# A nanobody interface with a DUF2849 domain-containing protein

The target is a DUF2849 domain-containing protein from Rhodospirillales.

Target sequence: MKMSVQILTANRLGDGAVVYRAKAGGWTERLSESLLLATPENAAPVLAAAETPQASLEIVGPYLMPVDTRGGQIRPVETREFIRAQGPSVQFGNGHDVENTPLSLAG

Starting nanobody, numbered sequentially along the chain: QVQLVETGGGLVQPGGSLRLSCTASGFDFEYYMRTWYRQAPGKQRELVAVIAAIDDKQNYTDSVRGRFTISRDNTKNMVYLQMNSLKPEDTAVYYCNVNRAESWGQGTQVTVSS

The two are predicted to dock like this:
Amino acid sequence: MKMSVQILTANRLGDGAVVYRAKAGGWTERLSESLLLATPENAAPVLAAAETPQASLEIVGPYLMPVDTRGGQIRPVETREFIRAQGPSVQFGNGHDVENTPLSLAG
Amino acid sequence: QVQLVETGGGLVQPGGSLRLSCTASGFDFEYYMRTWYRQAPGKQRELVAVIAAIDDKQNYTDSVRGRFTISRDNTKNMVYLQMNSLKPEDTAVYYCNVNRAESWGQGTQVTVSS
Repeated sequence: MKMSVQILTANRLGDGAVVYRAKAGGWTERLSESLLLATPENAAPVLAAAETPQASLEIVGPYLMPVDTRGGQIRPVETREFIRAQGPSVQFGNGHDVENTPLSLAG
Repeated sequence: QVQLVETGGGLVQPGGSLRLSCTASGFDFEYYMRTWYRQAPGKQRELVAVIAAIDDKQNYTDSVRGRFTISRDNTKNMVYLQMNSLKPEDTAVYYCNVNRAESWGQGTQVTVSS
């Protein structure tokens, strides 16, 4: 069976920010700090912990998203995850490079 | 241009109901967590309800839980807030938004008064 590497994502309840379960623990807005989940066995308990009533005080809508880790960077596989993370005020021109990972850039 | 337009507010007696609507233009709501906020006079804007983009999971501030329901219609690019059992303390201007979007609509006034 072909298995994609996944990360856990959600929205932070307080400000709506797109966040990822961090490898250091907690939630991060930086995709590069995400906990990589290589197998369903590794992913299941992480998702379950995010679906508890305790977690719902901090985040909403947790789910696993596929990522591509080739080339040493974490990239969303699906375009919707890139759009979701950038927010509605960010414009992307046609012909963007192959990296769709949102980056934290100074203006 | 990204725009958000809130409608459906009004004057209602305690115990009454209102349904608020929010329309987005310039982007599609379906990609984002949709949120209703409110701001009462002299107070900070506060979160009221959220609906997640992927699985439609919802959350509410404690003061409205069980009385308000957030919903959406992605085909019409709309999000709604059904407000039941309204109380004077629900009086506020209500706003919708997504993620940490940088623009706000004008909001819609809800006044609950006998």

All structures and effects described here come from computation, and none has been measured by experiment.

## CDR2 and CDR1 around target Val60 and Gly61

D55N replaces the binder's CDR2 Asp55, which only grazes target Gly61. The variant's predicted affinity rises far above that of the starting design, and it becomes the incumbent, the design on which further replacements are made. Asn55 rests against target Gly61 and hydrogen-bonds to the backbone of Gly61 and Pro62, probably because an amide can donate hydrogen bonds where a carboxylate cannot. Binder Lys57 also reaches Gly61, while binder Asn99 trades its hydrogen bonds to target Asn11 and Arg84 for contact with Gly16.

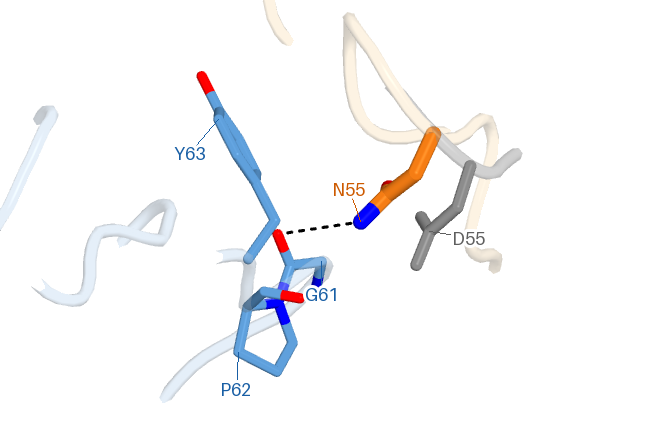
D55N beside target Gly61, Pro62 and Tyr63, with the old side chain gray, the new one orange and target residues blue. Throughout, dashed lines are the polar contacts of just the one model drawn; the text goes by what most predictions agree on, which may be fewer bonds.

In CDR1, M33I replaces a methionine lying against target Asn11, Gly16 and Val60. Modelled binding gets better, and M33I joins D55N in the incumbent. Ile33 keeps the Asn11 and Gly16 contacts and gives up Val60. Binder Asn99 regains its bond to the target's Arg84 backbone, and binder Arg100 forms a salt bridge with target Asp15. A shorter, stiffer hydrophobic side chain may help neighboring CDR3 settle.

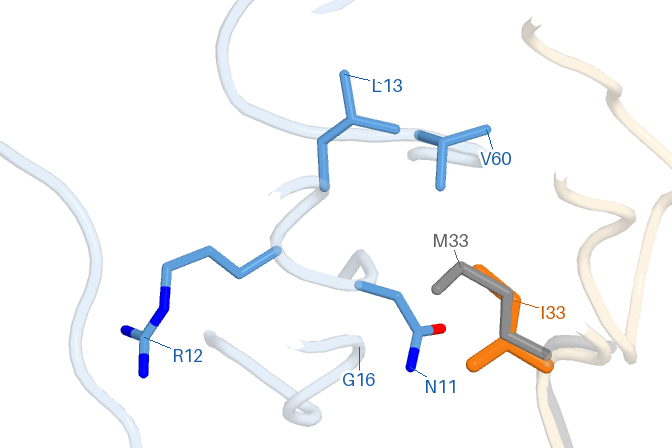
M33I among target Asn11, Gly16 and Val60.

Q58T changes a CDR2 glutamine that has no steady contact with the target. The replacement leaves predicted affinity about unchanged and is not carried forward. Thr58 only brushes target Val60, apparently too lightly to matter.

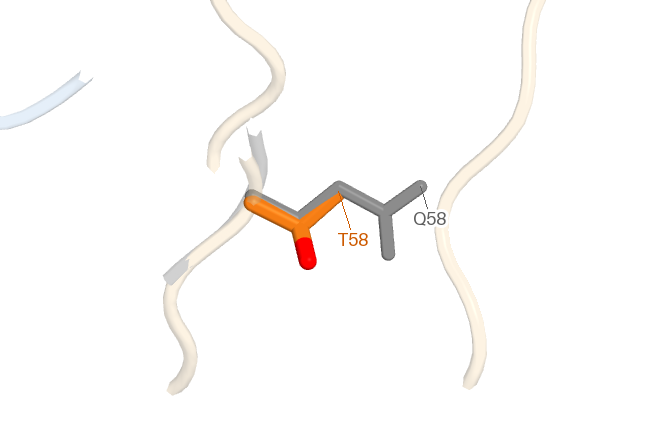
Q58T, with no target residue close enough to be drawn.

## CDR3 and CDR1 along target Ile83 to Gln91

N99P removes the CDR3 asparagine that hydrogen-bonds to the backbone of target Arg84. This variant's affinity is predicted to sink below the incumbent's. Pro99 sits against target Asp15 in a shifted pose. New contacts appear, including a salt bridge from binder Lys57 to target Glu51, but binder Tyr32 comes off target Ile83 and Arg84. Proline's constrained backbone may reshape the loop at the expense of that packing.

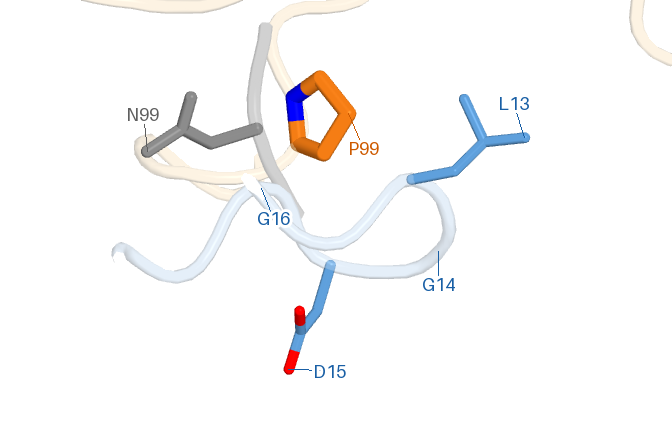
N99P near target Asp15 and Gly16, with the old binder laid onto the new pose.

N99G takes away the same Arg84-bonding side chain and puts none in its place. Computed binding stays about where it was, and the incumbent keeps Asn99. Gly99 makes only glancing contacts and binder Val98 leaves target Pro88, but binder Ala101 gains a backbone-to-backbone hydrogen bond with target Asp15, which may offset the losses.

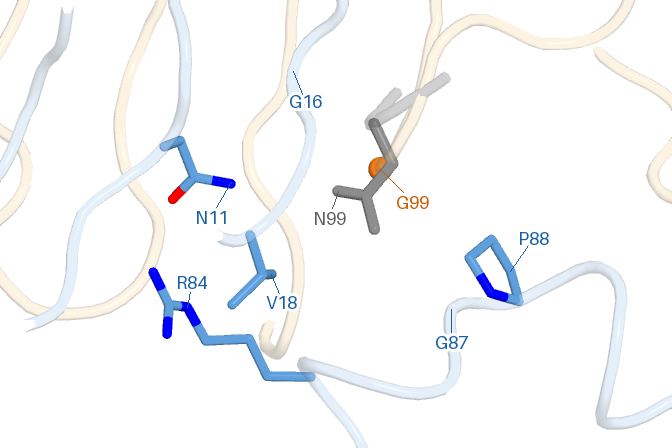
N99G among target Gly16, Arg84 and Pro88.

G26L puts a bulky side chain on a CDR1 glycine that just skims target Gln91. The replacement sharply lowers predicted affinity. Leu26 meets target Pro88, while binder Phe27 loses its contact there. Leucine may be displacing a better partner, or the loop may need glycine's backbone freedom.

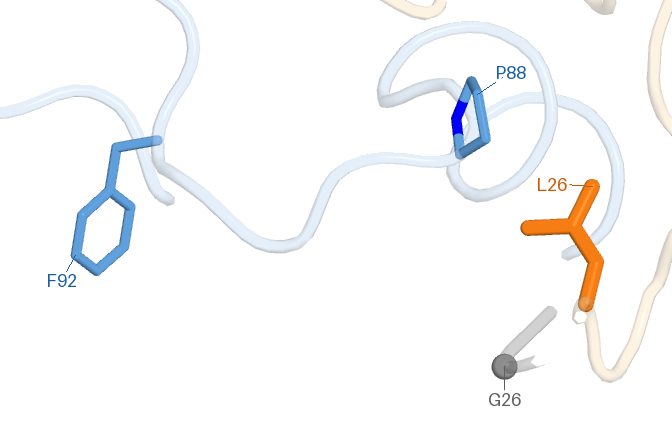
G26L beside target Pro88 and Phe92.

Back in CDR3, N99D turns the amide that bonds to target Arg84's backbone into a carboxylate. The variant's expected affinity falls far below the incumbent's. No reliable pose emerges, so contacts cannot explain the result. Since glycine is tolerated here, the added charge, perhaps repelled by target Asp15, is a likelier cause than the missing amide.

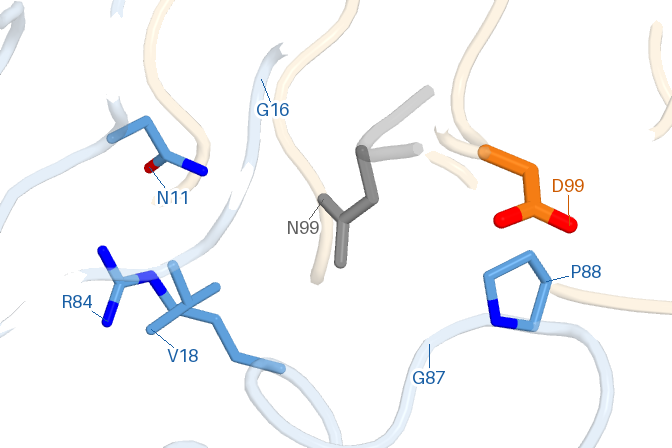
N99D laid onto the earlier design's pose, near target Asn11, Gly16 and Arg84.

Y32V shrinks the CDR1 tyrosine that spans target Ile83, Arg84, Gly87 and Pro88. With valine there, modelled binding gets much worse. Val32 reaches only Pro88, which suggests that it takes a broad ring to cover both the end of the target helix and the loop beyond it.

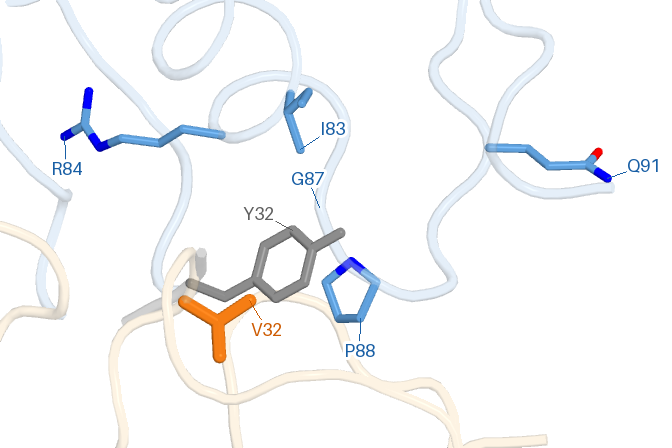
Y32V facing target Ile83, Arg84, Gly87 and Pro88.

D28P replaces a CDR1 aspartate with no lasting target contact. The change lowers computed affinity. Pro28 finds no partner either, and the binder's framework Leu47 loses target Leu13. The local contacts offer no explanation, although proline could alter the shape of CDR1.

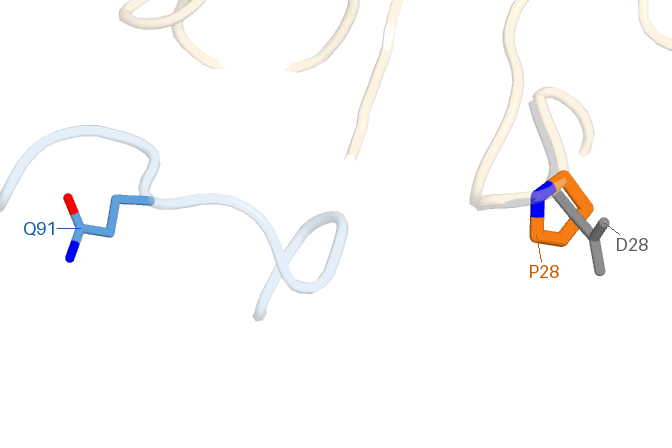
D28P near target Gln91.

## The contacts at target Ser56, Asn11 and Pro88

In CDR2, N59D replaces an asparagine that hydrogen-bonds to the backbone of target Ser56. The variant's predicted affinity drops far below the incumbent's. Asp59 lacks that bond and scarcely reaches target Leu13. The pose shifts, parting binder Tyr32 from target Ile83 and binder Leu47 from target Leu13, and breaking binder Asn99's bond to target Arg84. This looks like the chemistry of D55N in reverse, with the target backbone preferring a donor.

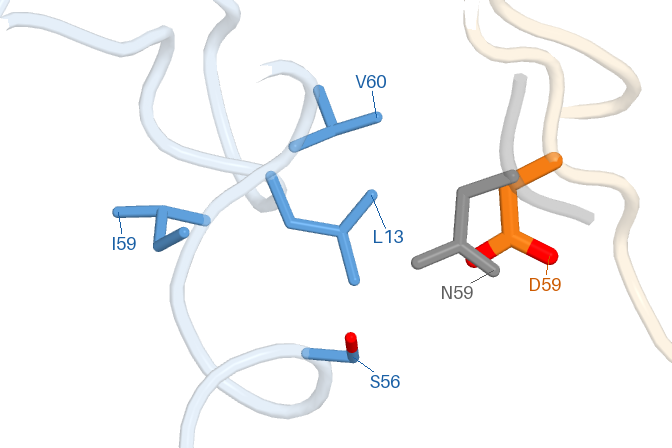
N59D near target Leu13, Ser56 and Val60.

I33D puts a charge where the binder's Ile33 nestles against target Asn11 and Gly16. Binding is predicted to get much worse, and the variant cannot be placed on the target with confidence. A plausible cause is the cost of stripping water from a carboxylate at a packed site.

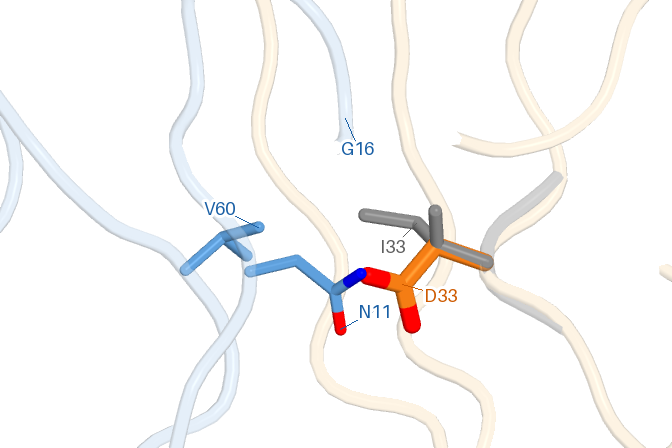
I33D laid onto the earlier design's pose, beside target Asn11, Gly16 and Val60.

F27E exchanges the CDR1 phenylalanine resting on target Pro88 for glutamate. The replacement reduces modelled affinity. Glu27 holds no steady contact, and although binder Asp28 picks up target Ile83, binder Val50 loses target Leu13. Aromatic rings pair well with proline, and a flexible acid is probably a poor substitute.

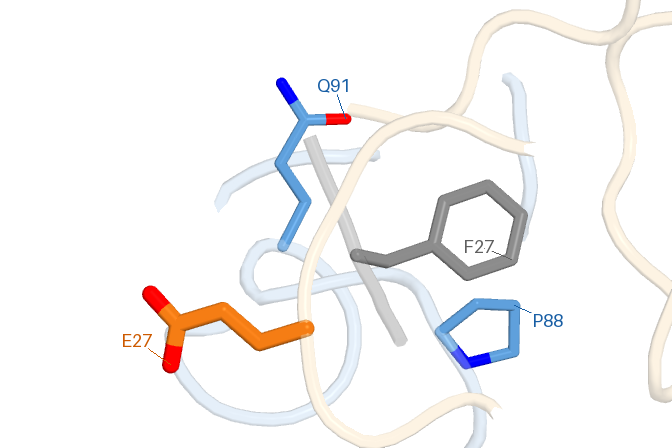
F27E near target Pro88 and Gln91.

N59L swaps the binder amide that bonds to target Ser56 for a hydrophobic group of similar size. This variant's computed affinity sinks below the incumbent's. Leu59 lies against target Leu13 and Val60, but binder Leu47 and Val50 both lose Leu13, and binder Ile33 loses target Gly16. The new packing seems to compete with existing contacts while sacrificing the hydrogen bond.

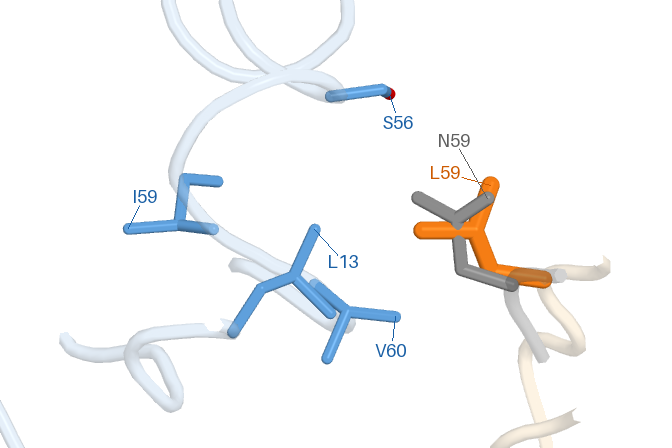
N59L among target Leu13, Ser56 and Val60.

I33N places a neutral amide where the binder's isoleucine meets target Asn11 and Gly16. Here predicted binding gets far worse, with no dependable pose to inspect. Because asparagine is uncharged, its outcome and aspartate's together suggest that losing hydrophobic character is itself costly.

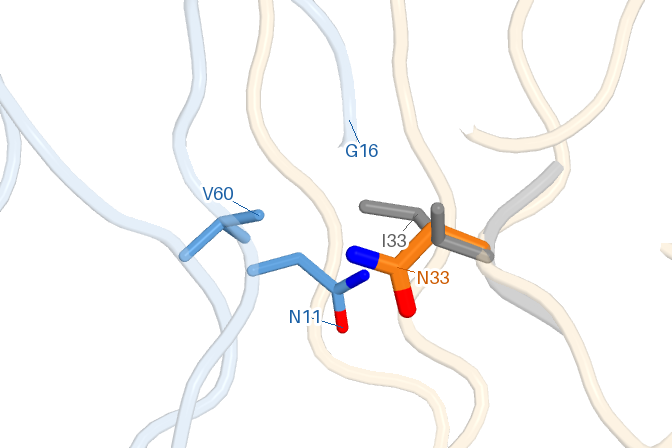
I33N laid onto the earlier design's pose, with target Asn11, Gly16 and Val60.

F27Q replaces the binder's ring on target Pro88 with an uncharged polar side chain. The change lowers expected affinity. Gln27 makes no lasting contact. Binder Asp28 gains target Ile83 and binder Tyr32 bonds to the target's Gly87 backbone, but binder Ile33 and Val50 lose target Gly16 and Leu13, respectively. The missing ring, more than charge, probably accounts for both this result and that of F27E.

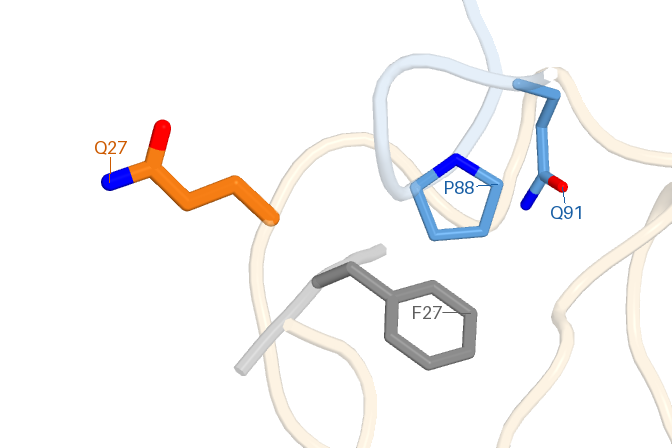
F27Q near target Pro88 and Gln91.

F27A trims that same Pro88-facing phenylalanine to a methyl group. The variant's modelled affinity falls below the incumbent's. Ala27 has no steady contact with the target, and no other contacts change, making this the clearest sign that the ring's own packing matters.

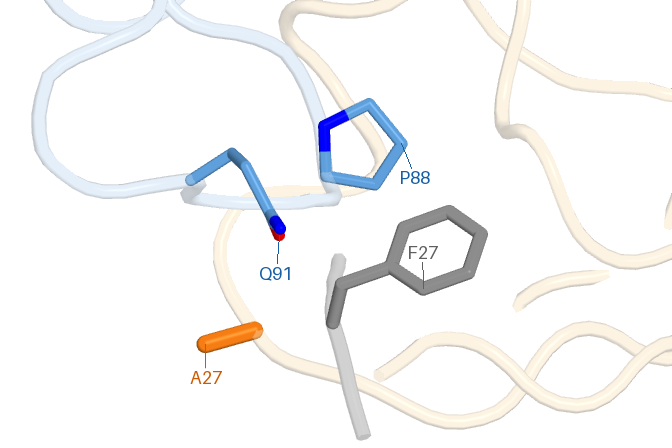
F27A beside target Pro88 and Gln91.

V98L lengthens the CDR3 valine that also touches target Pro88. With leucine, computed binding gets much worse. Leu98 still contacts Pro88, but the pose moves, and packing is lost between binder Tyr32 and target Arg84 and between binder Asn55 and target Gly61. The extra bulk may lever the binder out of position.

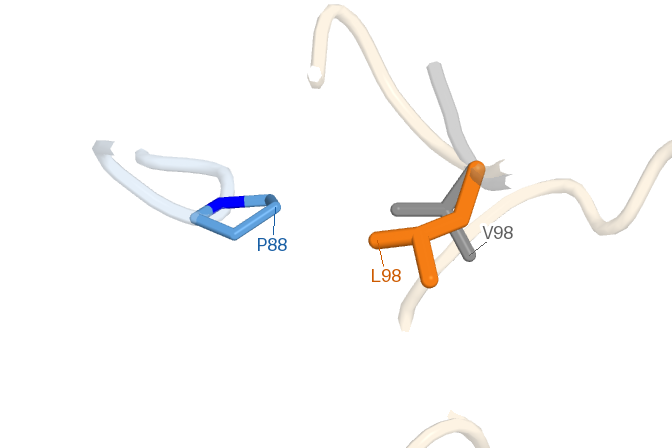
V98L at target Pro88, with the old binder laid onto the new pose.

I33T keeps the branching of the binder isoleucine that lies on target Asn11 and Gly16, in a smaller side chain with a hydroxyl. The replacement greatly lowers predicted affinity. Thr33 touches Asn11 and even hydrogen-bonds to it, but it loses Gly16, and binder Val50 loses target Leu13. The added bond apparently cannot repay the lost hydrophobic packing.

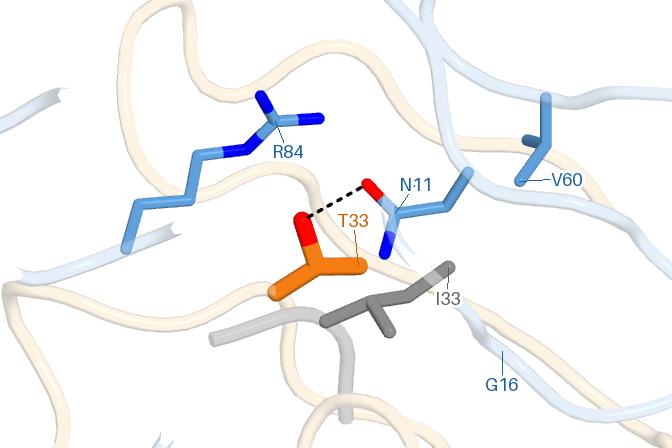
I33T among target Asn11, Gly16, Val60 and Arg84.

## The interface as a whole

The best design overall is D55N/M33I. It is predicted to bind far better than the starting nanobody, with moderate confidence in the modelled interface.

Its sequence: QVQLVETGGGLVQPGGSLRLSCTASGFDFEYYIRTWYRQAPGKQRELVAVIAAINDKQNYTDSVRGRFTISRDNTKNMVYLQMNSLKPEDTAVYYCNVNRAESWGQGTQVTVSS

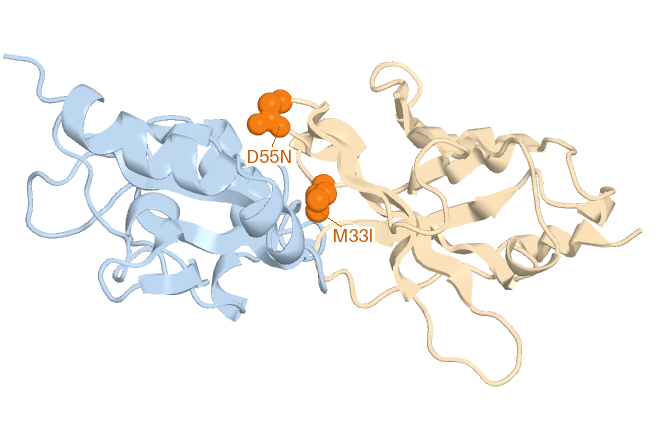
The whole final complex, with the target pale blue, the binder pale orange and the D55N/M33I side chains as orange spheres.

The predictions favor neutral amides at binder positions 55 and 59, where asparagine bonds to the target backbone at Gly61, Pro62 and Ser56. At binder position 33 they favor a hydrophobic side chain against target Asn11 and Gly16, with isoleucine ahead of methionine. Around target Pro88, they favor the binder's aromatic Phe27 and Tyr32, a compact Val98 and an unchanged Gly26. Binder position 99 accepts asparagine or glycine, and position 58 glutamine or threonine.

Other modelled contacts remain untested by replacement: binder Tyr31 and Ile54 around target Arg80, binder Leu47 and Val50 on target Leu13, and binder Arg100's salt bridges to target Asp15 and Glu29.

On the binder, the predictions argue against aspartate at 55, 59 or 99, polar residues at 33, proline at 28 or 99, and removal of the ring at 27 or 32. They also disfavor leucine at 26, 59 or 98, where it touches the target but costs contacts elsewhere.